# Designing a nanobody against a Pseudonocardia CBS domain-containing protein

The target is a CBS domain-containing protein from Pseudonocardia, and the sequence used here may be just one domain of it. The binder is a nanobody (VHH) of 124 residues.

Target sequence: MSIVRAGAALLRSVLPGTGRARIRTCGTLAGRLDGLVAADVMTPRPYLAPGWWTVQALVEHLLGPDGPRYRVFPVVDVHGRLLGRLHLAELGAIDRDARATTTVADVARPVPPELVVDSGMPLEQVLRRPHGPCREIVVQHGGRVVGVIATTDLQRAAELAALRSDASEHDVPWNGSIGWE

Starting nanobody: QVQLVESGGGLVQAGGSLRLSCAASRRLSWNYVTAWFRQAPGKEREFVAKITNNFGRTTYGDSVKGRFTISRDNAEYLVYLQMDSLKPEDTAVYYCAARSVRRSPDRESSYKYWGQGTQVTVSS

Numbering runs sequentially along each chain, without an antibody numbering scheme. The target site comprises Leu83 and Gly84 in a strand, plus helices and loops between Glu90 and Pro110. It offers nonpolar side chains such as Ile94 and Val107, and the acidic Asp95, Asp97 and Asp106.

At the start, the nanobody's CDR1 rests Trp30 against target Ala108, Arg109 and Pro110. CDR2 meets Leu83 and the stretch from Ala105 to Pro110, while CDR3 reaches Ala93, Ile94, Asp95, Asp97 and Val107.

All structures here are computed, so every effect on binding is a prediction rather than a measurement. Each candidate makes one replacement in the template, meaning the best design so far, and is compared with it.

## N54R

What happens when Asn54 in the binder's CDR2 becomes a long, positively charged arginine?

Prediction: The modelled affinity rises sharply. Asn54 hydrogen-bonds to the target backbone at Ala105, Asp106 and Ala108. Arg54 keeps the Ala108 bond and the packing against Pro110, but trades the other bonds for one to the backbone of Leu83. Its length and hydrogen-bond donors plausibly let it bridge these separate segments.

The surroundings adjust too. Binder Phe55 moves from target Ala108 and Pro110 to Ala105, which binder Arg57 leaves. Binder Ser104 gains a backbone hydrogen bond to target Asp95, while binder Arg102 comes near the like-charged target Arg109. N54R enters the template.

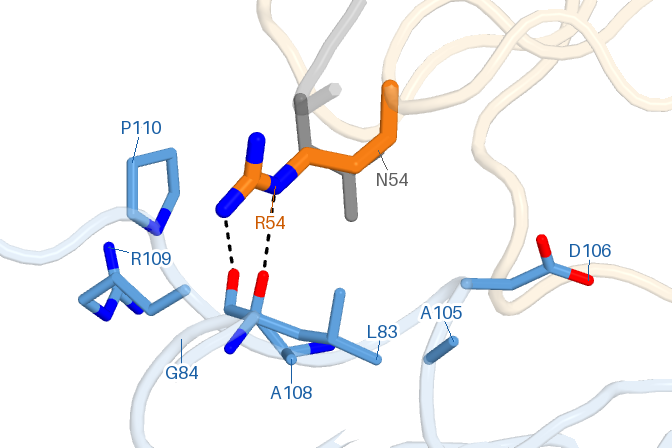
N54R beside target Leu83, Ala108 and Pro110, with the old side chain in gray, the new one in orange and target residues in blue. The close-ups each come from a single predicted structure, whose polar contacts are dashed; the text follows the consensus of the predictions, so the two can differ.

## S104A

What follows from removing the hydroxyl of Ser104 in CDR3?

Prediction: This replacement is predicted to impair binding severely. Alanine keeps the backbone hydrogen bond to target Asp95 but cannot make serine's bond to Asp97. Binder Arg107 also loses its salt bridge with Asp95. The hydroxyl probably helps hold the loop against this acidic patch, and Ser104 stays.

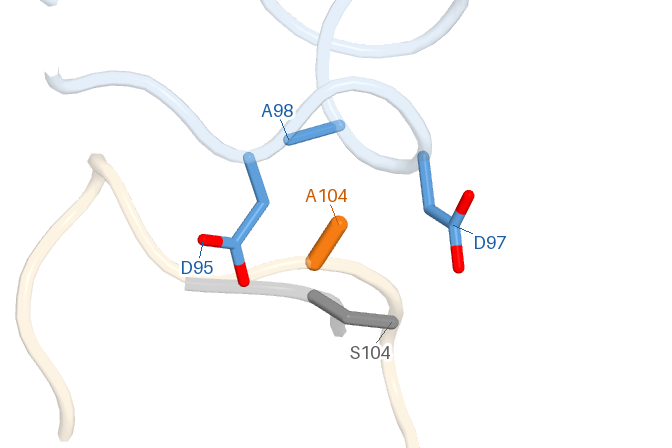
S104A near target Asp95, Asp97 and Ala98.

## R103K

How does lysine compare with arginine at CDR3 position 103?

Prediction: The predicted affinity is essentially unchanged. Arg103 forms a salt bridge with target Asp95, whereas lysine only grazes Asp95 and Ala98. Either the bridge contributes little, or a nearby positive charge is enough. The template keeps Arg103.

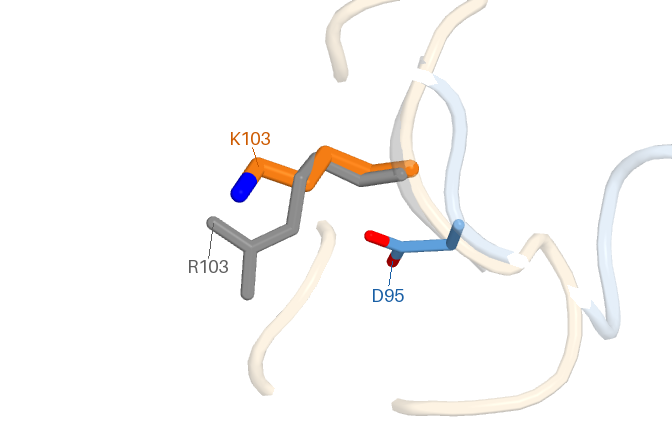
R103K beside target Asp95.

## F55K

What does a charged lysine do in place of the aromatic Phe55 in CDR2?

Prediction: The result is a large predicted loss. Phe55 lies against target Leu83 and Ala105, but the lysine candidate has no reliably modelled binding position, so its contacts cannot be interpreted. A charge is probably a poor match for this nonpolar surface. Phe55 remains.

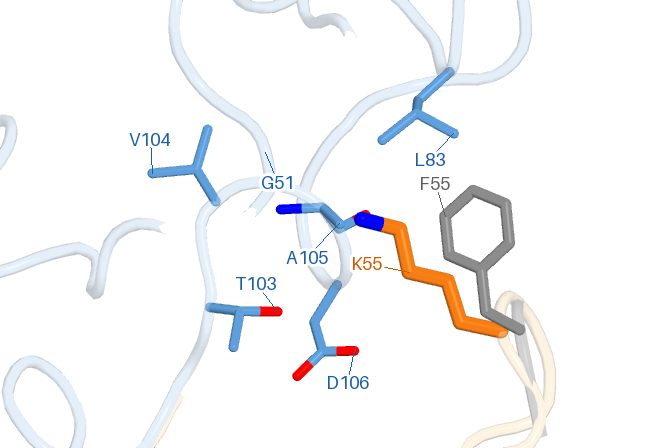
F55K laid onto the earlier design's pose, near target Leu83, Ala105 and Asp106.

## K50R

What is the effect of exchanging Lys50 in CDR2 for arginine?

Prediction: The exchange is predicted to boost binding. Lys50 has no consistent contact with the target, and Arg50 only brushes Thr101. The clearer change is at binder Arg57, which gains a hydrogen bond to the backbone of target Thr101 and packs against Thr103. The benefit may therefore be indirect, through the positioning of a neighbor. K50R joins N54R in the template.

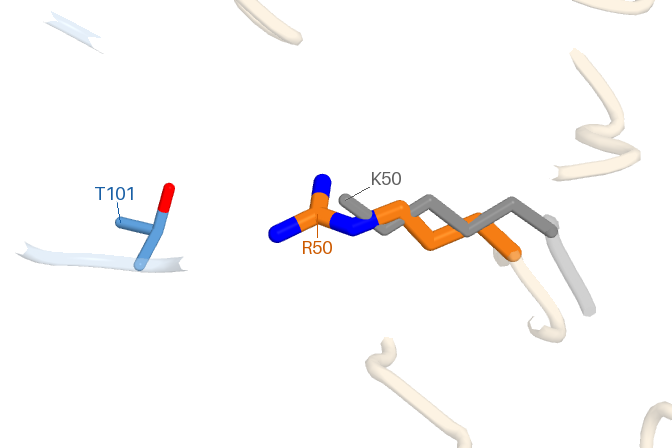
K50R near target Thr101.

## R102Y

How does the design respond to tyrosine in place of Arg102 in CDR3?

Prediction: The modelled interface improves. Both residues pack against target Ile94 and form a backbone-to-backbone hydrogen bond with Asp95, but tyrosine also reaches Val107. Its broad ring seems well suited to covering these nonpolar side chains, and removing a positive charge near target Arg109 may help. The template now carries N54R, K50R and R102Y.

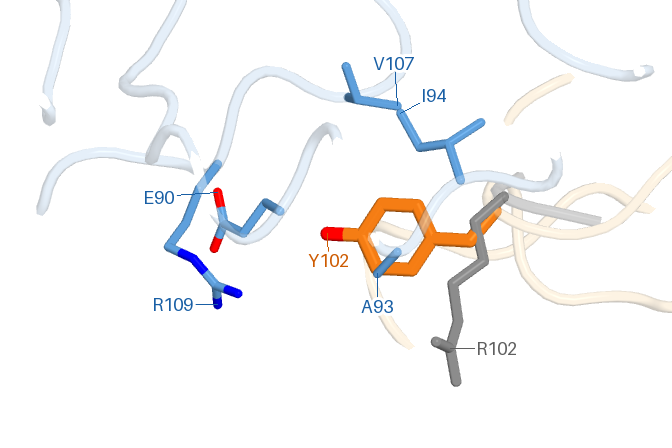
R102Y among target Ile94, Val107 and Arg109.

## R54N

What happens if binder position 54 returns to asparagine in this new background?

Prediction: The predicted affinity falls steeply. Asn54 regains its hydrogen bonds to the backbone of target Ala105 and Asp106 and keeps the Ala108 bond, but loses the link to Leu83. Binder Phe55 shifts from Ala105 back to target Ala108 and Pro110, and binder Arg57 lets go of Thr101 and Thr103. Where a residue bonds, and how it seats its neighbors, appears to matter more than how many bonds it makes. Arg54 stays.

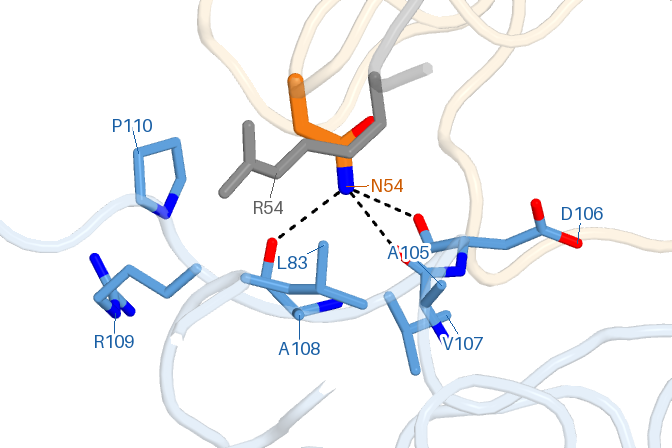
R54N among target Leu83, Ala105, Asp106, Ala108 and Pro110.

## R107K

What does lysine do in place of Arg107 in the binder's CDR3?

Prediction: No appreciable change in binding is expected. Arg107 forms salt bridges with target Asp95 and Asp97, while lysine makes only glancing contact with Asp97. These bridges may add little, as is common for charge pairs exposed to water. The template is unchanged.

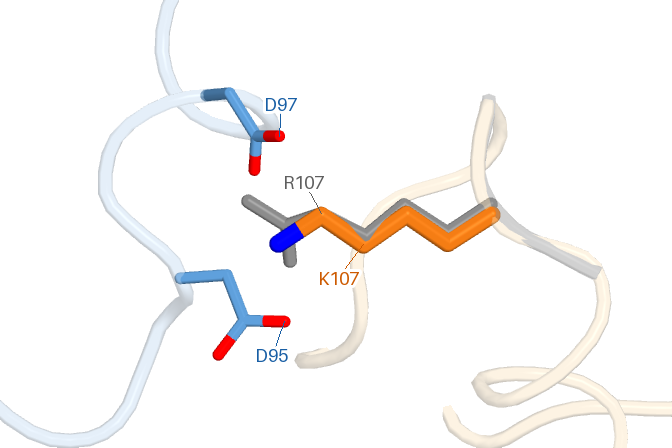
R107K beside target Asp95 and Asp97.

## Y102I

How does branched, aliphatic isoleucine compare with the binder's Tyr102?

Prediction: Isoleucine is predicted to diminish binding greatly. Tyrosine's packing on target Ile94 and Val107 and its backbone bond with Asp95 vanish, leaving no stable contact at this position. Binder Arg103 loses its salt bridge with Asp95, and binder Ser104 loses its bonds to Asp95 and Asp97, although binder Pro105 now rests on Asp95.

A short side chain that branches next to the backbone may unsettle the whole loop, so hydrophobicity alone does not seem sufficient. Tyr102 is retained.

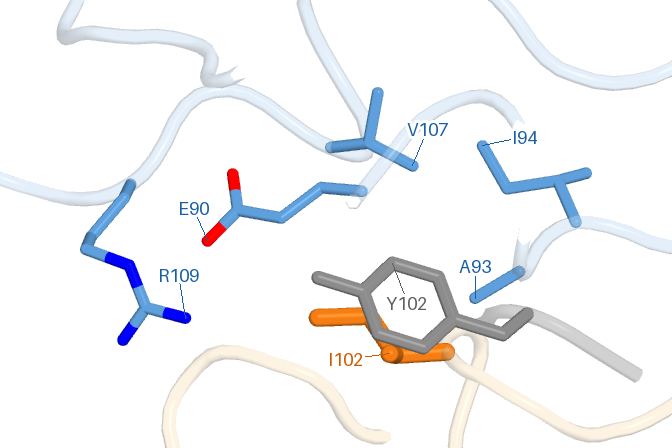
Y102I near target Ile94, Val107 and Arg109.

## F55L

What follows when the binder's Phe55 becomes leucine?

Prediction: The modelled interface deteriorates. Leucine touches the same target residues as phenylalanine, Leu83 and Ala105, so the contacts alone do not explain the result. The smaller side chain may cover them less fully. The template keeps Phe55.

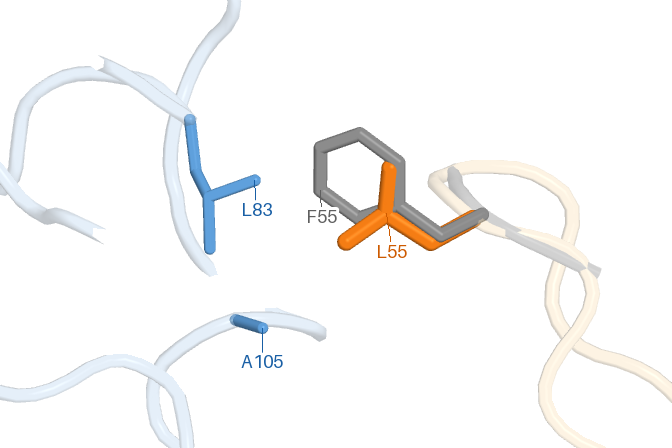
F55L beside target Leu83 and Ala105.

## F55M

What does a flexible methionine do at the same binder position?

Prediction: The predicted affinity holds about level. Methionine gives up phenylalanine's contact with target Leu83 but keeps Ala105, and adds packing and a backbone hydrogen bond to Asp106. Binder Thr52 also begins to pack against and hydrogen-bond with Asp106. These contacts may offset the lost one, a compensation not seen with leucine. With no clear advantage to methionine, Phe55 stays.

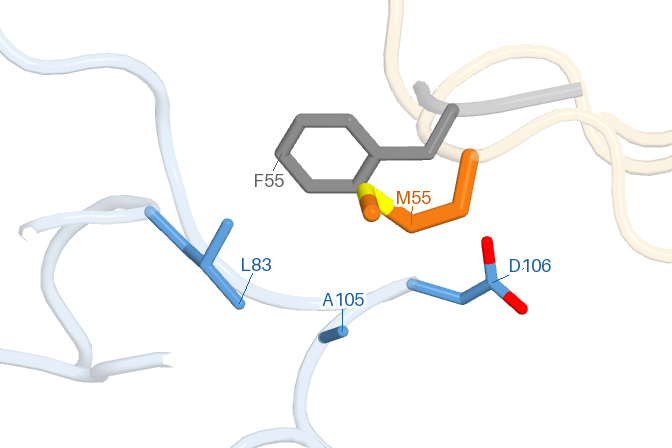
F55M near target Leu83, Ala105 and Asp106.

## R54W

How does a bulky tryptophan fare in place of the binder's Arg54?

Prediction: A large loss of binding is predicted. Tryptophan still packs against target Pro110, but arginine's hydrogen bonds to the backbone of Leu83 and Ala108 are gone. A rigid ring apparently cannot place a donor where the flexible arginine does. Arg54 remains in the template.

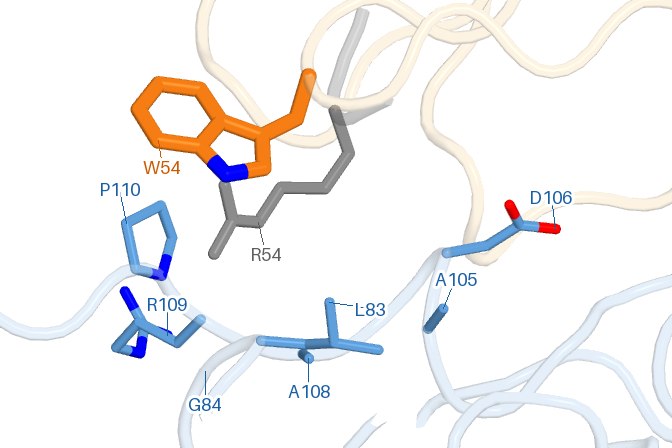
R54W among target Leu83, Ala108 and Pro110.

## R57L

What is the effect of a nonpolar leucine in place of Arg57 in CDR2?

Prediction: Leucine is predicted to impair binding. Arg57 hydrogen-bonds to the backbone of target Thr101, packs against Thr103 and forms a salt bridge with Asp106. Shorter and uncharged, leucine only skims Thr103 and Asp106. Binder Thr52 picks up packing and a hydrogen bond with Asp106, apparently too little to compensate. Arg57 is kept.

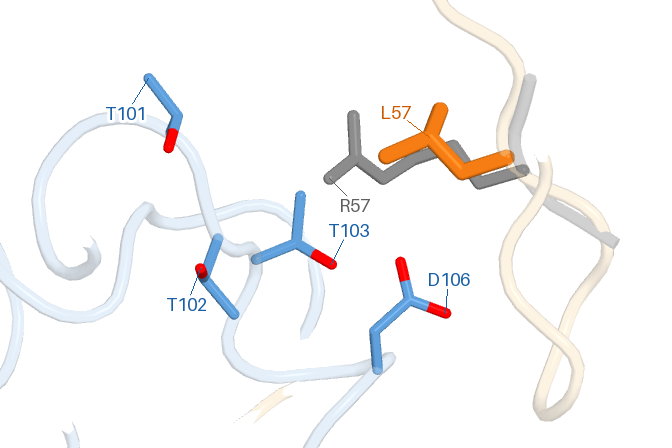
R57L near target Thr101, Thr103 and Asp106.

## R107A

What happens when the binder's Arg107 is trimmed to alanine?

Prediction: The modelled affinity stays about the same. The salt bridges with target Asp95 and Asp97 disappear, and alanine makes no lasting contact. Together with R107K, this suggests that neither the bridges nor the charge matters much here. It also makes the lost Asp97 hydrogen bond a likelier explanation for the S104A result than the lost Arg107 bridge. The template keeps Arg107.

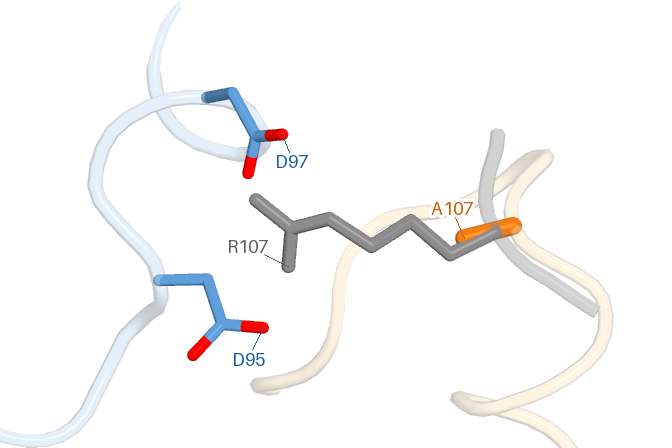
R107A near target Asp95 and Asp97.

## Y102M

How does an unbranched methionine compare with the binder's Tyr102?

Prediction: The predicted affinity falls. Methionine preserves the packing on target Ile94 and the backbone bond with Asp95, but misses Val107. Binder Val101 loses its own contact with target Val107, while binder Arg103 gains packing on Asp95. The loss is milder than with isoleucine, which fits a loop that stays attached but leaves Val107 less covered. Tyr102 stays.

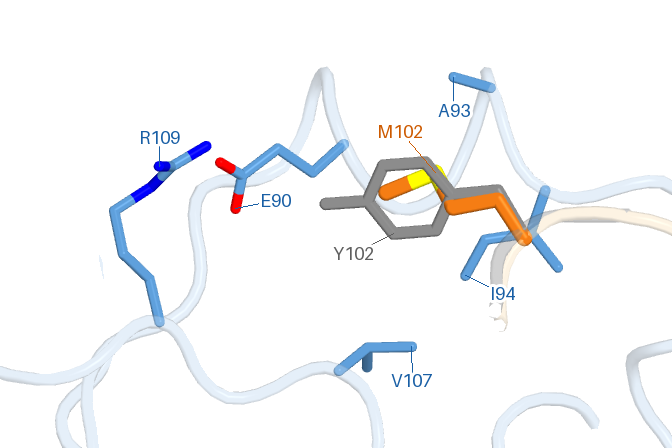
Y102M near target Ile94, Val107 and Arg109.

## V101R

What follows from placing arginine at Val101 in CDR3?

Prediction: The modelled interface deteriorates badly. Val101 sits against target Asp106 and Val107, whereas the arginine candidate cannot be placed on the target with confidence. A long, charged side chain may not fit this space, even with an aspartate nearby, but the uncertain structure leaves the cause open. Val101 is retained.

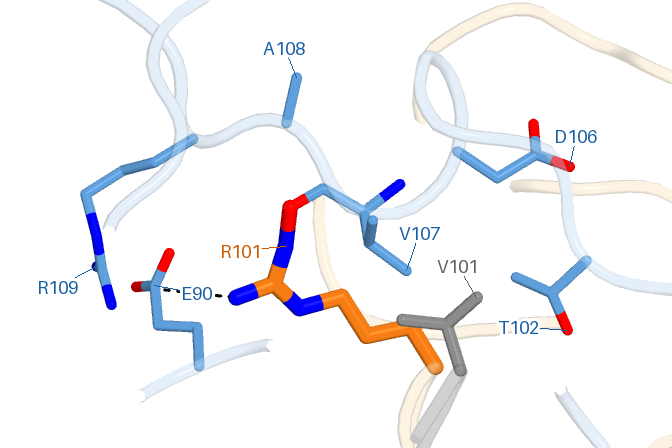
V101R near target Asp106, Val107 and Arg109.

## R54Y

What does tyrosine, a ring bearing a hydroxyl, do in place of the binder's Arg54?

Prediction: The predicted affinity falls a long way. Like tryptophan, tyrosine keeps the packing on target Pro110 but forms neither of arginine's bonds to the backbone of Leu83 and Ala108. Every alternative tried here lacks the Leu83 bond, which suggests that reaching that strand is important. Arg54 stays.

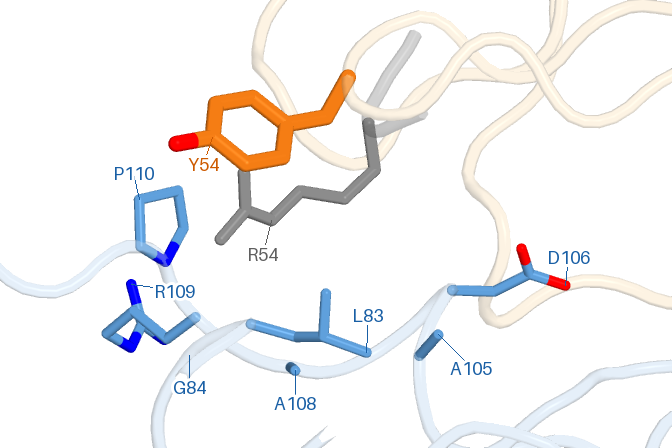
R54Y among target Leu83, Ala108 and Pro110.

## The resulting design

The best design overall carries K50R, N54R and R102Y. It is predicted to bind far better than the starting nanobody, and its interface is modelled with confidence.

Final nanobody: QVQLVESGGGLVQAGGSLRLSCAASRRLSWNYVTAWFRQAPGKEREFVARITNRFGRTTYGDSVKGRFTISRDNAEYLVYLQMDSLKPEDTAVYYCAARSVYRSPDRESSYKYWGQGTQVTVSS

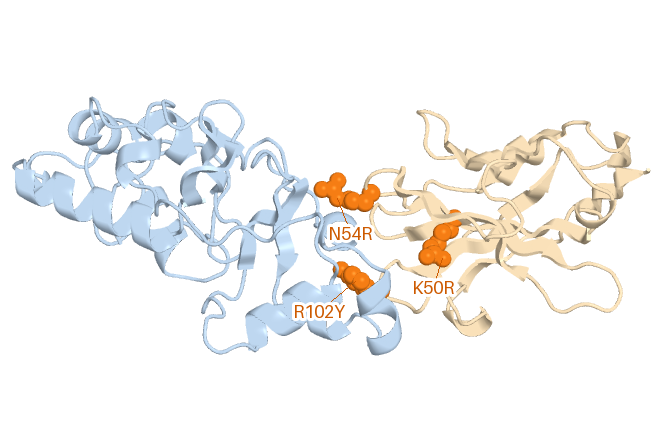
The whole final complex, with the target in pale blue, the binder in pale orange and the side chains changed by K50R, N54R and R102Y as orange spheres.

## What this target wants from a binder

In CDR2, the predictions favor a long hydrogen-bond donor, arginine, at position 54 to link the backbone of target Leu83 and Ala108. Position 55 suits phenylalanine or methionine against target Ala105. Arginine is preferred at 57, where it meets target Thr101, Thr103 and Asp106, and at 50, where it may support that arrangement.

In CDR3, they favor a compact valine at 101 against target Val107, a tyrosine ring at 102 spanning Ile94 and Val107, and a serine hydroxyl at 104 for Asp97. Binder positions 103 and 107 look more tolerant despite their salt bridges: both accept lysine, and 107 also accepts alanine. Binder Trp30 packs along target Val107 to Pro110, and binder Pro105 rests on Ala98, but neither is varied, so their importance is untested.

The predictions argue against asparagine or aromatic rings at binder position 54, lysine or leucine at 55, leucine at 57, arginine at 101, isoleucine or methionine at 102, and alanine at 104. Overall, they favor side chains that reach the target's exposed backbone and cover its nonpolar patches while keeping the neighboring loop residues in place.